The surface this binder covered was a mix of grease and charge. A loop on the target offered a short run of hydrophobic side chains, neighbouring helices added a leucine and several polar groups, and arginines and glutamates lay around them. The target was a DUF4143 domain-containing protein from Cyclonatronum, and the sequence used may be just one domain of it. The binder was a 90-residue minibinder, changed one edit at a time, with each step made on the running best and compared with it. All structures and outcomes here came from prediction, and none from an assay.

The target sequence: MKKATPSQKKVLSQLIFIESFNTLMSETGLQRGELRDDLIQLINADFIHVFEPATFRQVYAYDSDRLDLFCFRATSRGLAQR

The starting design: SEALDRLVELGDELFYHINKMIEKGDNKKELAKTKREIVKYGFELYLGVKNGEFTEKDKEDFVKVIKKLVKKVEDDPEALKKANEILELV

This is the structural model for those sequences.
Amino acid sequence: MKKATPSQKKVLSQLIFIESFNTLMSETGLQRGELRDDLIQLINADFIHVFEPATFRQVYAYDSDRLDLFCFRATSRGLAQR
Amino acid sequence: SEALDRLVELGDELFYHINKMIEKGDNKKELAKTKREIVKYGFELYLGVKNGEFTEKDKEDFVKVIKKLVKKVEDDPEALKKANEILELV
């Protein structure tokens, strides 16, 4: 993905600081499946990173069907999307 | 830039402590509201600086919500420290 979509930009605007899946869902108004699909594409583009919620340590191995268990933060490249 | 990278680092550390406070239930609704405001105004400040469209209003809005947070975390030394470091940065 070379540029974020409008819904993905909405997600990115919530991620200057680390935030959970559930908060993203409530703040963006996206349905669970929509948010999951946006997050997968944003991860693959290196626009966001994934974090363990208990420690805020970045994780690199996770089940993409269980993104609801994690937190996220935008990378500098992700925040450059408007 | 290095200042924006530092802002993100301080914000993550601040949010770690705020989330611990919210888990304990003290001021949960007020902290969550202030956290949302910090995200909103922090994003606008970041974009303003990044795009060369920075305004004094963007800074004032962000500083106002951080000062609101300071009052809500006065009893948590680590959250207070990070909030003050953010104020010094901007």

The binder met the target with two helices. On its first helix, Leu7 and Phe15 rested against the target's Phe17, Val8 against Arg73, and Tyr16 against Phe56. The binder's Asp12 formed a salt bridge with the target's Arg73 and a hydrogen bond to the backbone of Ile18.

On the binder's second helix, Lys35 and Arg36 paired with the target's Glu19 and Glu27, respectively. A largely hydrophobic stretch followed, with binder Ile38 on target Phe17, Val39 on Gln14, Phe43 on Ser13 and Leu79, and Tyr46 on Ile16 and Leu79. The binder's Leu47 and Asn51 both met the target's Arg82.

The first step, E53S, gave a predicted binder about as good as the starting design. Position 53 sat in a binder loop, where neither glutamate nor serine kept up any contact with the target. Removing a charge there apparently mattered little to the interface, and the starting design remained the running best.

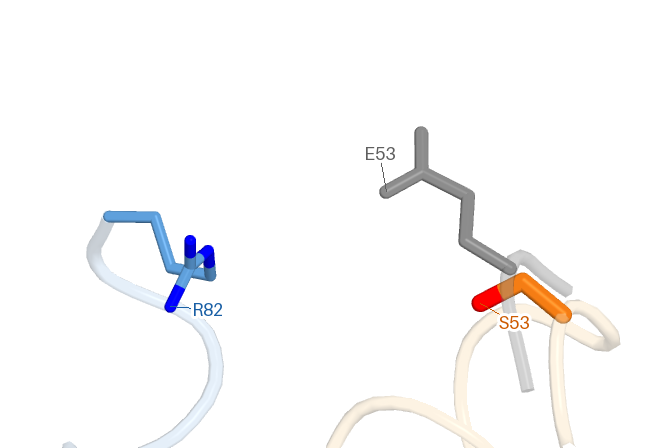
E53S near the target's Arg82, with the old side chain in gray, the new one in orange and the target in blue. Each close-up shows one of several predicted models, with close polar atoms joined by dashes; only those that persist from model to model count as bonds in the text.

Next came F43R, which made a far better predicted binder. On the binder's second helix, Phe43 had lain against the target's Ser13 and Leu79. Arginine stayed with Ser13, reached Ile16 and donated a hydrogen bond to the backbone of Gln81. Contacts appeared elsewhere too, between binder Asp12 and target Phe56, Val39 and Ile16, and Leu47 and Leu79.

Arginine has a hydrocarbon stem that can cover nonpolar surface and a tip that can bond to a backbone carbonyl, which phenylalanine's ring cannot do. That combination probably suited this partly polar spot well enough to outweigh the like charge of the target's Arg82 close by. F43R was carried forward into the running best.

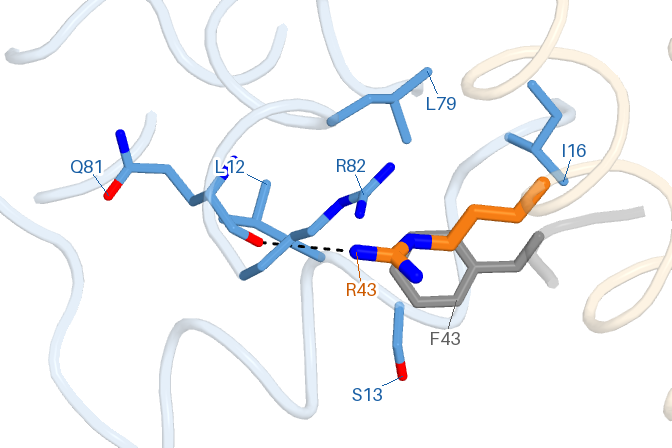
F43R with the target's Ser13, Ile16, Leu79, Gln81 and Arg82.

With G42L, the design was neither a better nor a poorer predicted binder to any clear degree. Gly42, on the binder's second helix, had only grazed the target's Ile16, whereas leucine reached Phe17 and the binder moved on the target. In the new position, binder Asp12 touched target Phe17, Tyr16 touched Thr55, and Lys20 hydrogen-bonded to the backbone of Ala54. In exchange, binder Lys35 lost its salt bridge to target Glu19, Asp12 left Phe56, and Val39 left Gln14. The gains and losses seem to have cancelled, and the edit was not kept.

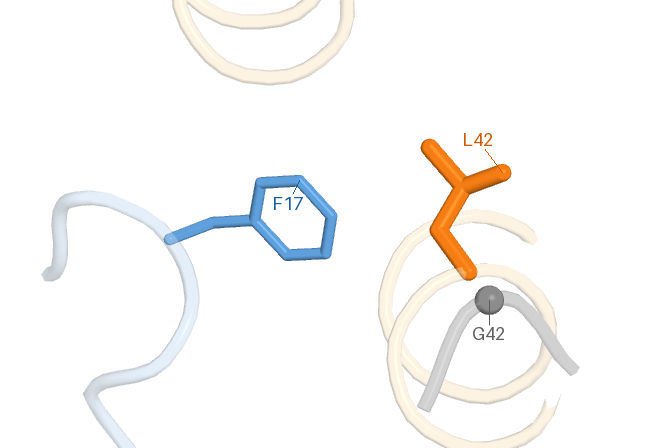
G42L and the target's Phe17, with the old binder laid onto the new pose.

N19M produced a far poorer predicted binder. Asn19, on the binder's first helix, had been just within reach of the target's Glu19, while methionine settled against Phe56. The binder shifted again, bringing its Tyr16 to the target's Thr55 and letting its Lys20 and Arg43 bond to the backbone at Ala54 and Gln14. However, binder Asp12 no longer lay against target Phe56, nor Arg36 against Glu27, nor Val39 against Gln14. The new hydrophobic contact may have drawn the binder into a less favorable overall fit. Asn19 stayed.

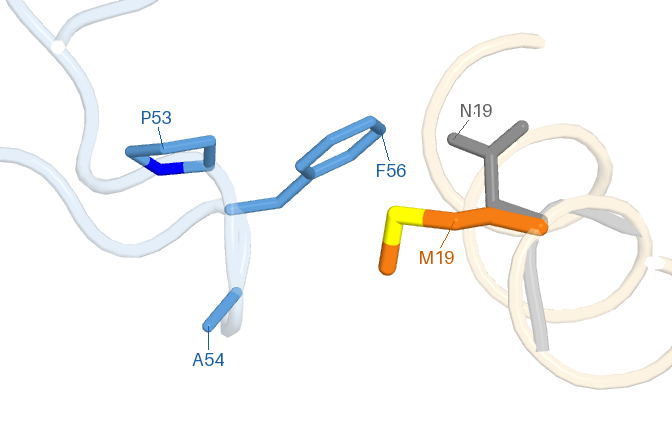
N19M with the target's Pro53, Ala54 and Phe56, the old binder superimposed on the new pose.

The following step, V8D, also left a much poorer predicted binder. Val8 on the binder's first helix had leaned on the target's Arg73, and with aspartate there the binder could no longer be placed reliably. An acid beside an arginine looks like a salt bridge in waiting, but the target's Ile16 and Phe17 were also in the neighbourhood. A likely reading is that a small nonpolar group fitted this site, whereas a charge would have had to give up its surrounding water. The edit was dropped.

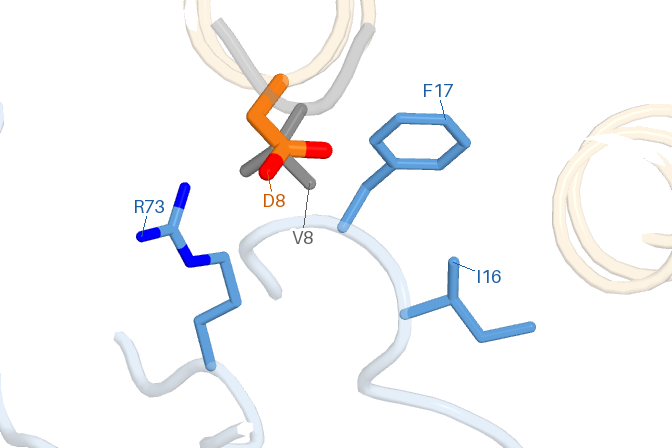
V8D beside the target's Ile16, Phe17 and Arg73.

One turn along the same helix, D12W made the design a far poorer predicted binder. In the running best, Asp12 touched the target's Ile18 and Phe56, hydrogen-bonded to the Ile18 backbone and paired with Arg73. Tryptophan covered Ile18, Phe51 and Phe56, but had no backbone bond and no contact with Arg73. Extra aromatic contact apparently could not make up for those losses, and the rigid ring may have been hard to accommodate. The running best kept its aspartate.

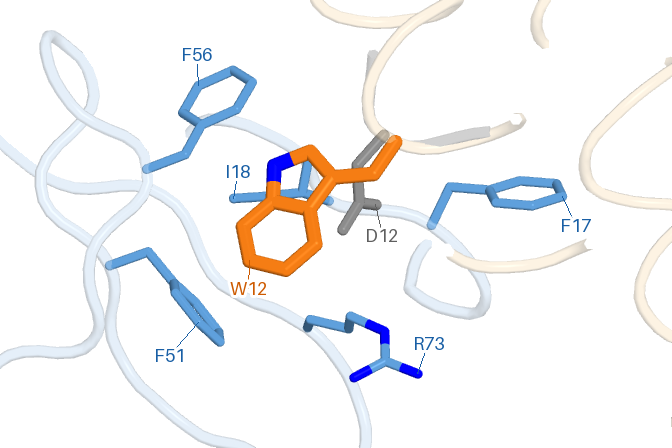
D12W among the target's Phe17, Ile18, Phe51, Phe56 and Arg73.

R36K yielded a poorer predicted binder. On the binder's second helix, Arg36 had lain along the target's Glu27 and formed a salt bridge with it. Lysine did the same, so the contacts did not explain the difference. The result did suggest that a positive charge facing Glu27 was not all that mattered here. Lysine was not adopted.

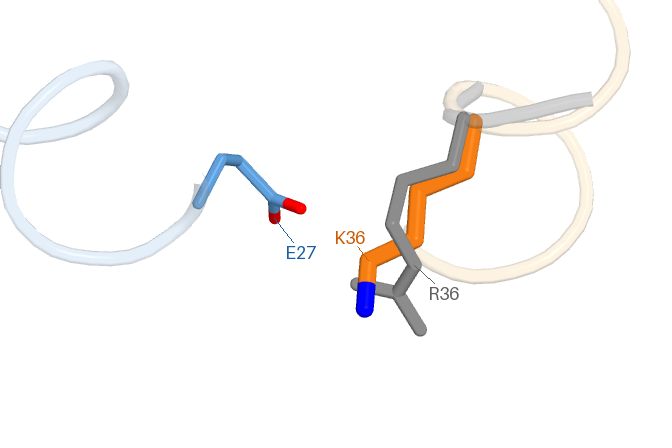
R36K facing the target's Glu27.

A poorer predicted binder also came from K50N. Lys50, toward the end of the binder's second helix, had only brushed the target's Ser76, and asparagine made no lasting contact. So faint a contact offers little explanation. Asparagine is less comfortable in a helix than lysine, so the cost may have arisen within the binder itself. Lys50 was retained.

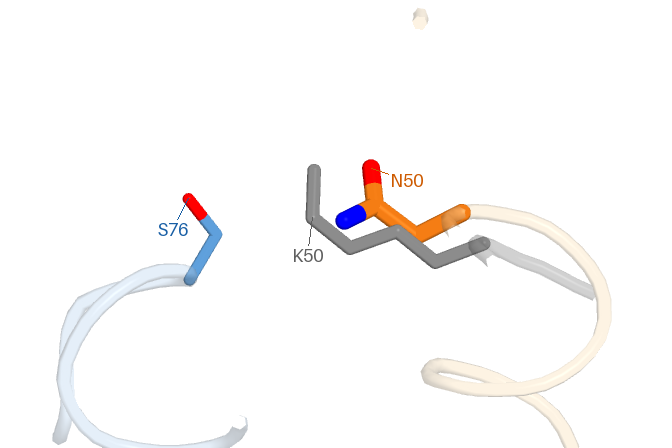
K50N and the target's Ser76.

Back at position 36, R36V gave a far poorer predicted binder. Where the binder's arginine had stretched out to the target's Glu27, valine scarcely reached it, and binder Asp12 also lost touch with target Phe56. Valine is short, branches close to the backbone and has no side-chain group for hydrogen bonding. This position probably needed more length and a polar tip to engage the surface opposite. The running best was unchanged.

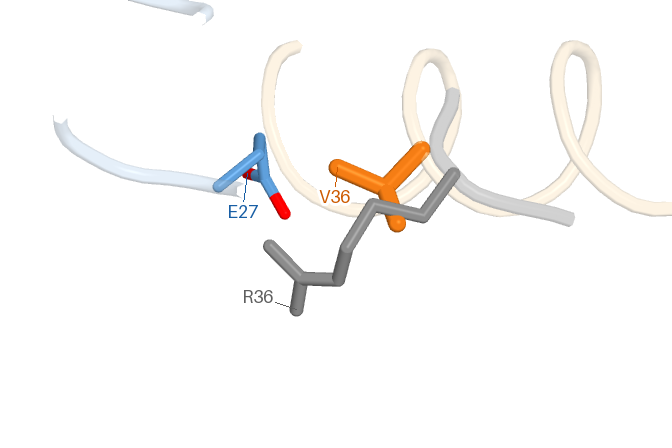
R36V opposite the target's Glu27.

After K35E, the design was a much poorer predicted binder. Lys35 on the binder's second helix had formed a salt bridge with the target's Glu19, and the variant had no dependable docking arrangement. Reversing the charge would have set one carboxylate against another, with the target's Glu27 also in the area. Repulsion is therefore a plausible cause, though there were no reliable new contacts to check it against. The edit was discarded.

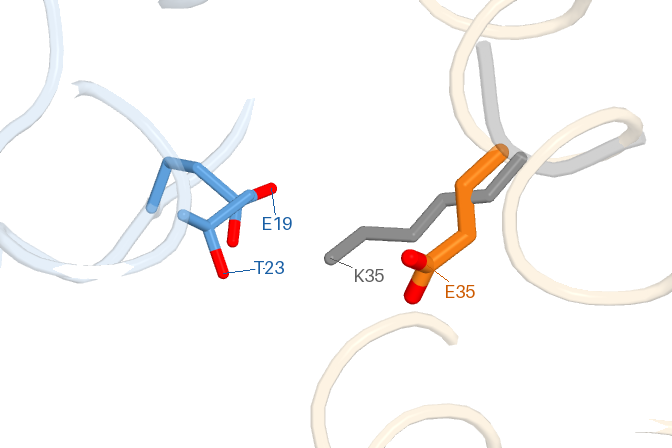
K35E with the target's Glu19 and Thr23, the variant laid onto the earlier design's pose.

F15Y resulted in a far poorer predicted binder. Phe15, on the binder's first helix, had sat against the target's Phe17, and with tyrosine the prediction no longer settled on a trustworthy complex. The two side chains differ only by a hydroxyl, but in a close hydrophobic contact that group needs both room and a hydrogen-bond partner. It may have found neither. Phenylalanine stayed in place.

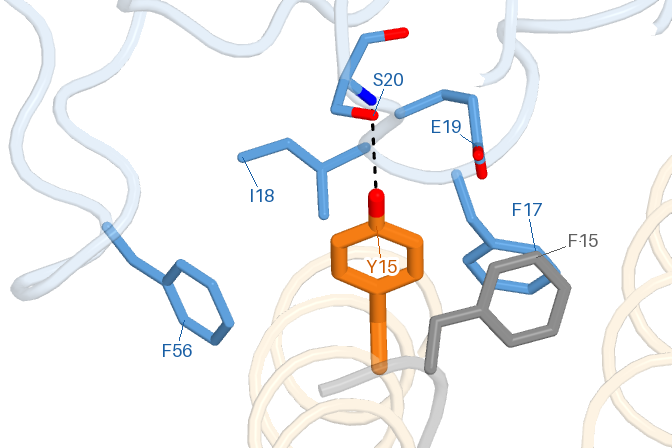
F15Y alongside the target's Phe17, Ile18, Glu19, Ser20 and Phe56.

The step to V8F led to a much poorer predicted binder. The binder's valine had touched the target's Arg73, whereas phenylalanine lay against Ile16 and Leu79. Those target residues already had partners on the binder's second helix, and Arg43 now lost Ile16 while Leu47 lost Leu79. The large ring seems to have competed with the binder's own side chains for the same surface. Taken with V8D, this pointed to a position suited to something both small and nonpolar, and Val8 remained.

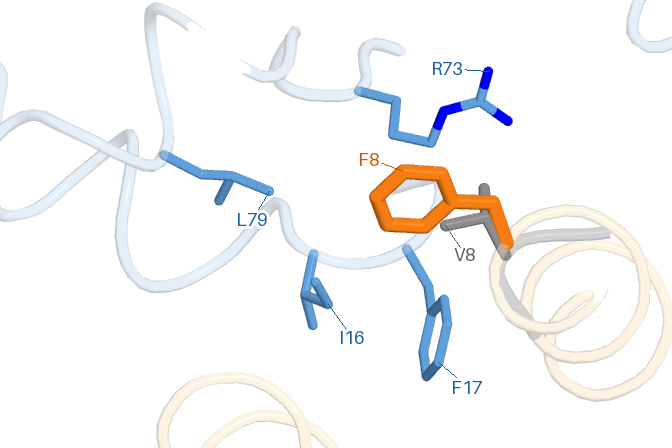
V8F with the target's Ile16, Phe17, Arg73 and Leu79.

D12M left the design a roughly equal predicted binder. Methionine gave up the aspartate's salt bridge and backbone hydrogen bond, but lay against the target's Ile18, Phe51, Phe56 and Arg73. Elsewhere, binder Phe15 gained target Ile18 and Tyr16 gained Thr55. The binder's Arg43 was no longer close to the like charge of the target's Arg82, while binder Leu47 lost target Leu79. A flexible hydrophobic chain could apparently stand in for the polar interactions, perhaps because, unlike tryptophan, it stayed in touch with Arg73. With no clear gain, the edit was not carried forward.

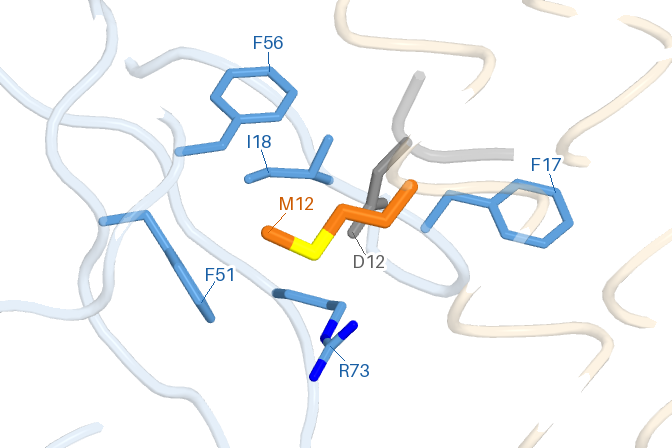
D12M amid the target's Phe17, Ile18, Phe51, Phe56 and Arg73.

At the same position, D12N made a poorer predicted binder. Asparagine has nearly the shape of aspartate without the charge. It kept the contact with the target's Ile18 and the bond to its backbone, but lost Phe56 and the salt bridge to Arg73, and binder Val39 came away from target Ile16. Across the residues tried here, those that engaged Arg73, by charge or by nonpolar contact, fared better than those that did not, which suggests that this engagement mattered. Asp12 was kept.

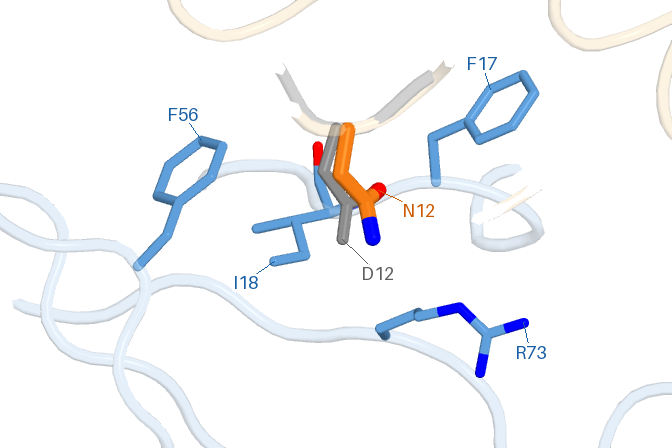
D12N next to the target's Phe17, Ile18, Phe56 and Arg73.

K35P turned the design into a far poorer predicted binder. The salt bridge from binder Lys35 to target Glu19 was no longer possible, and no convincing placement of the binder emerged. Proline also lacks the backbone NH that a helix uses for its internal hydrogen bonds, so it may have distorted the second helix. This step could not separate the lost charge from the backbone effect, and Lys35 stayed.

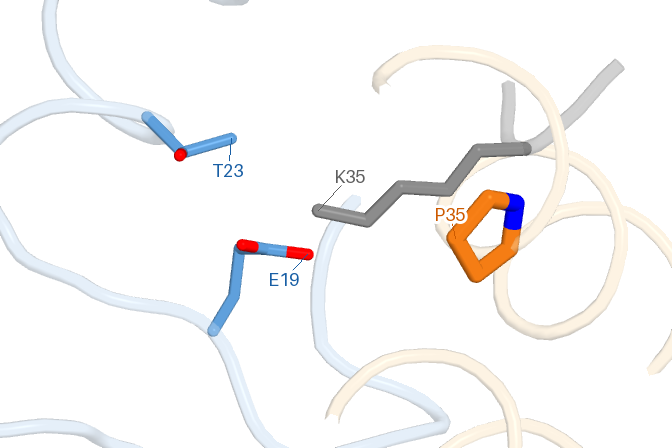
K35P with the target's Glu19 and Thr23, the variant superimposed on the earlier design's pose.

With R36Q, the design became a far better predicted binder. Glutamine gave up the arginine's salt bridge to the target's Glu27 and hydrogen-bonded to Gln14 instead. Glu27 was picked up by the binder's Lys35, which still held Glu19, and binder Asn19 gained a hydrogen bond to that same Glu19. Further along, binder Arg43 left the target's Ser13 and Ile16 to lie against Arg82.

The benefit probably came from this reorganized polar network, in which both target glutamates still had a partner and Gln14 gained a hydrogen bond. That reading also fits the earlier edits at position 36, since lysine had stayed tied to Glu27 and valine had no polar group to offer Gln14. R36Q joined F43R in the running best.

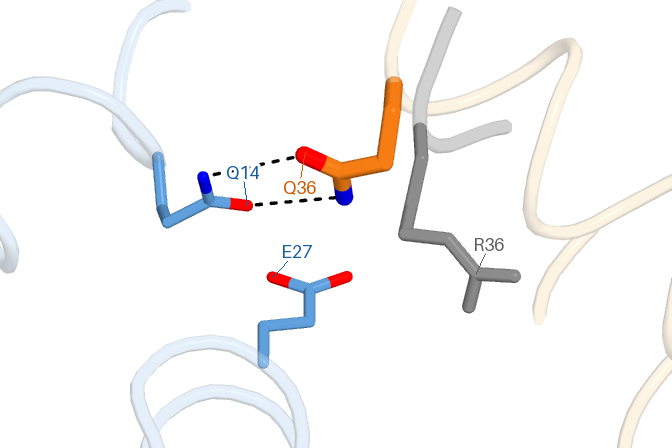
R36Q with the target's Gln14 and Glu27.

E13A, made on that new running best, gave a far poorer predicted binder. Glu13 on the binder's first helix had made only glancing contact with the target's Phe56, yet the alanine variant could not be docked with any certainty. The contacts did not account for so large an effect, and the edit was not kept.

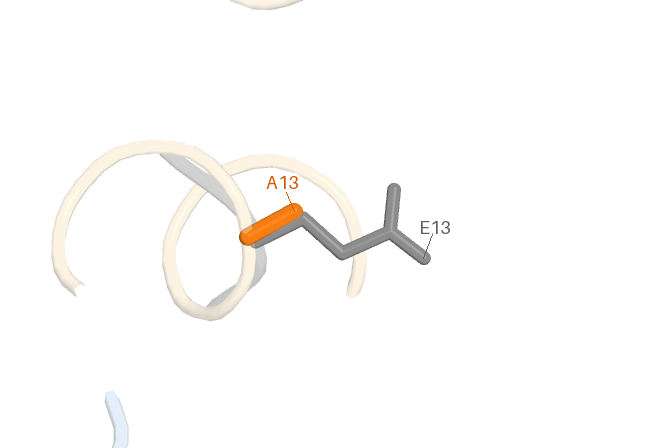
E13A, with the variant laid onto the earlier design's pose and no target residue near enough to draw.

The best design overall therefore carried F43R and R36Q. It was a far better predicted binder than the starting design, and its interface was modelled with confidence. In that complex, the binder's Arg43 lay against the target's Leu79 and Arg82, with its hydrogen bond now going to the backbone of Leu79.

The final design: SEALDRLVELGDELFYHINKMIEKGDNKKELAKTKQEIVKYGRELYLGVKNGEFTEKDKEDFVKVIKKLVKKVEDDPEALKKANEILELV

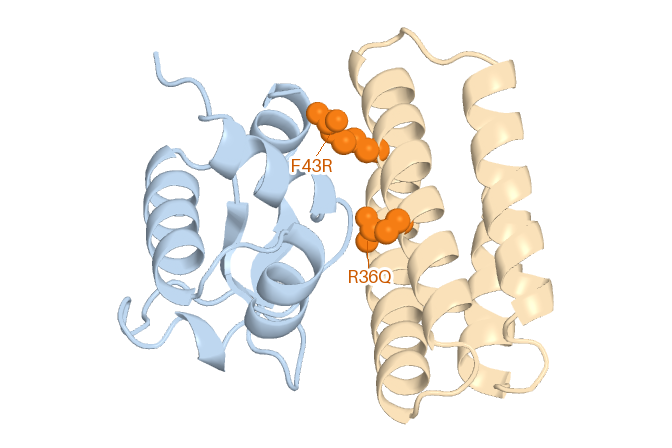
The whole final complex, with the target in pale blue, the binder in pale orange and the side chains from F43R and R36Q as orange spheres.

On the binder's first helix, the predictions favored a close fit to the target's hydrophobic loop and Arg73. That meant a small nonpolar residue at 8, phenylalanine at 15 against target Phe17, and a residue at 12 that reached both Ile18 and Arg73, as aspartate and methionine did. On the second helix, they favored lysine at 35 for the target's Glu19 and Glu27, glutamine at 36 for Gln14, and arginine at 43 to combine side-chain contact with a backbone hydrogen bond. The binder's Tyr16, Val39, Tyr46 and Leu47 covered much of the remaining surface, although no edit tested them.

The predictions went against an acid or a large ring at binder position 8, tryptophan or asparagine at 12, a hydroxyl on Phe15, glutamate or proline at 35, and lysine or valine at 36. They also favored keeping the binder's Glu13, Asn19 and Lys50, each of which hardly met the target when it was edited and still proved costly to replace.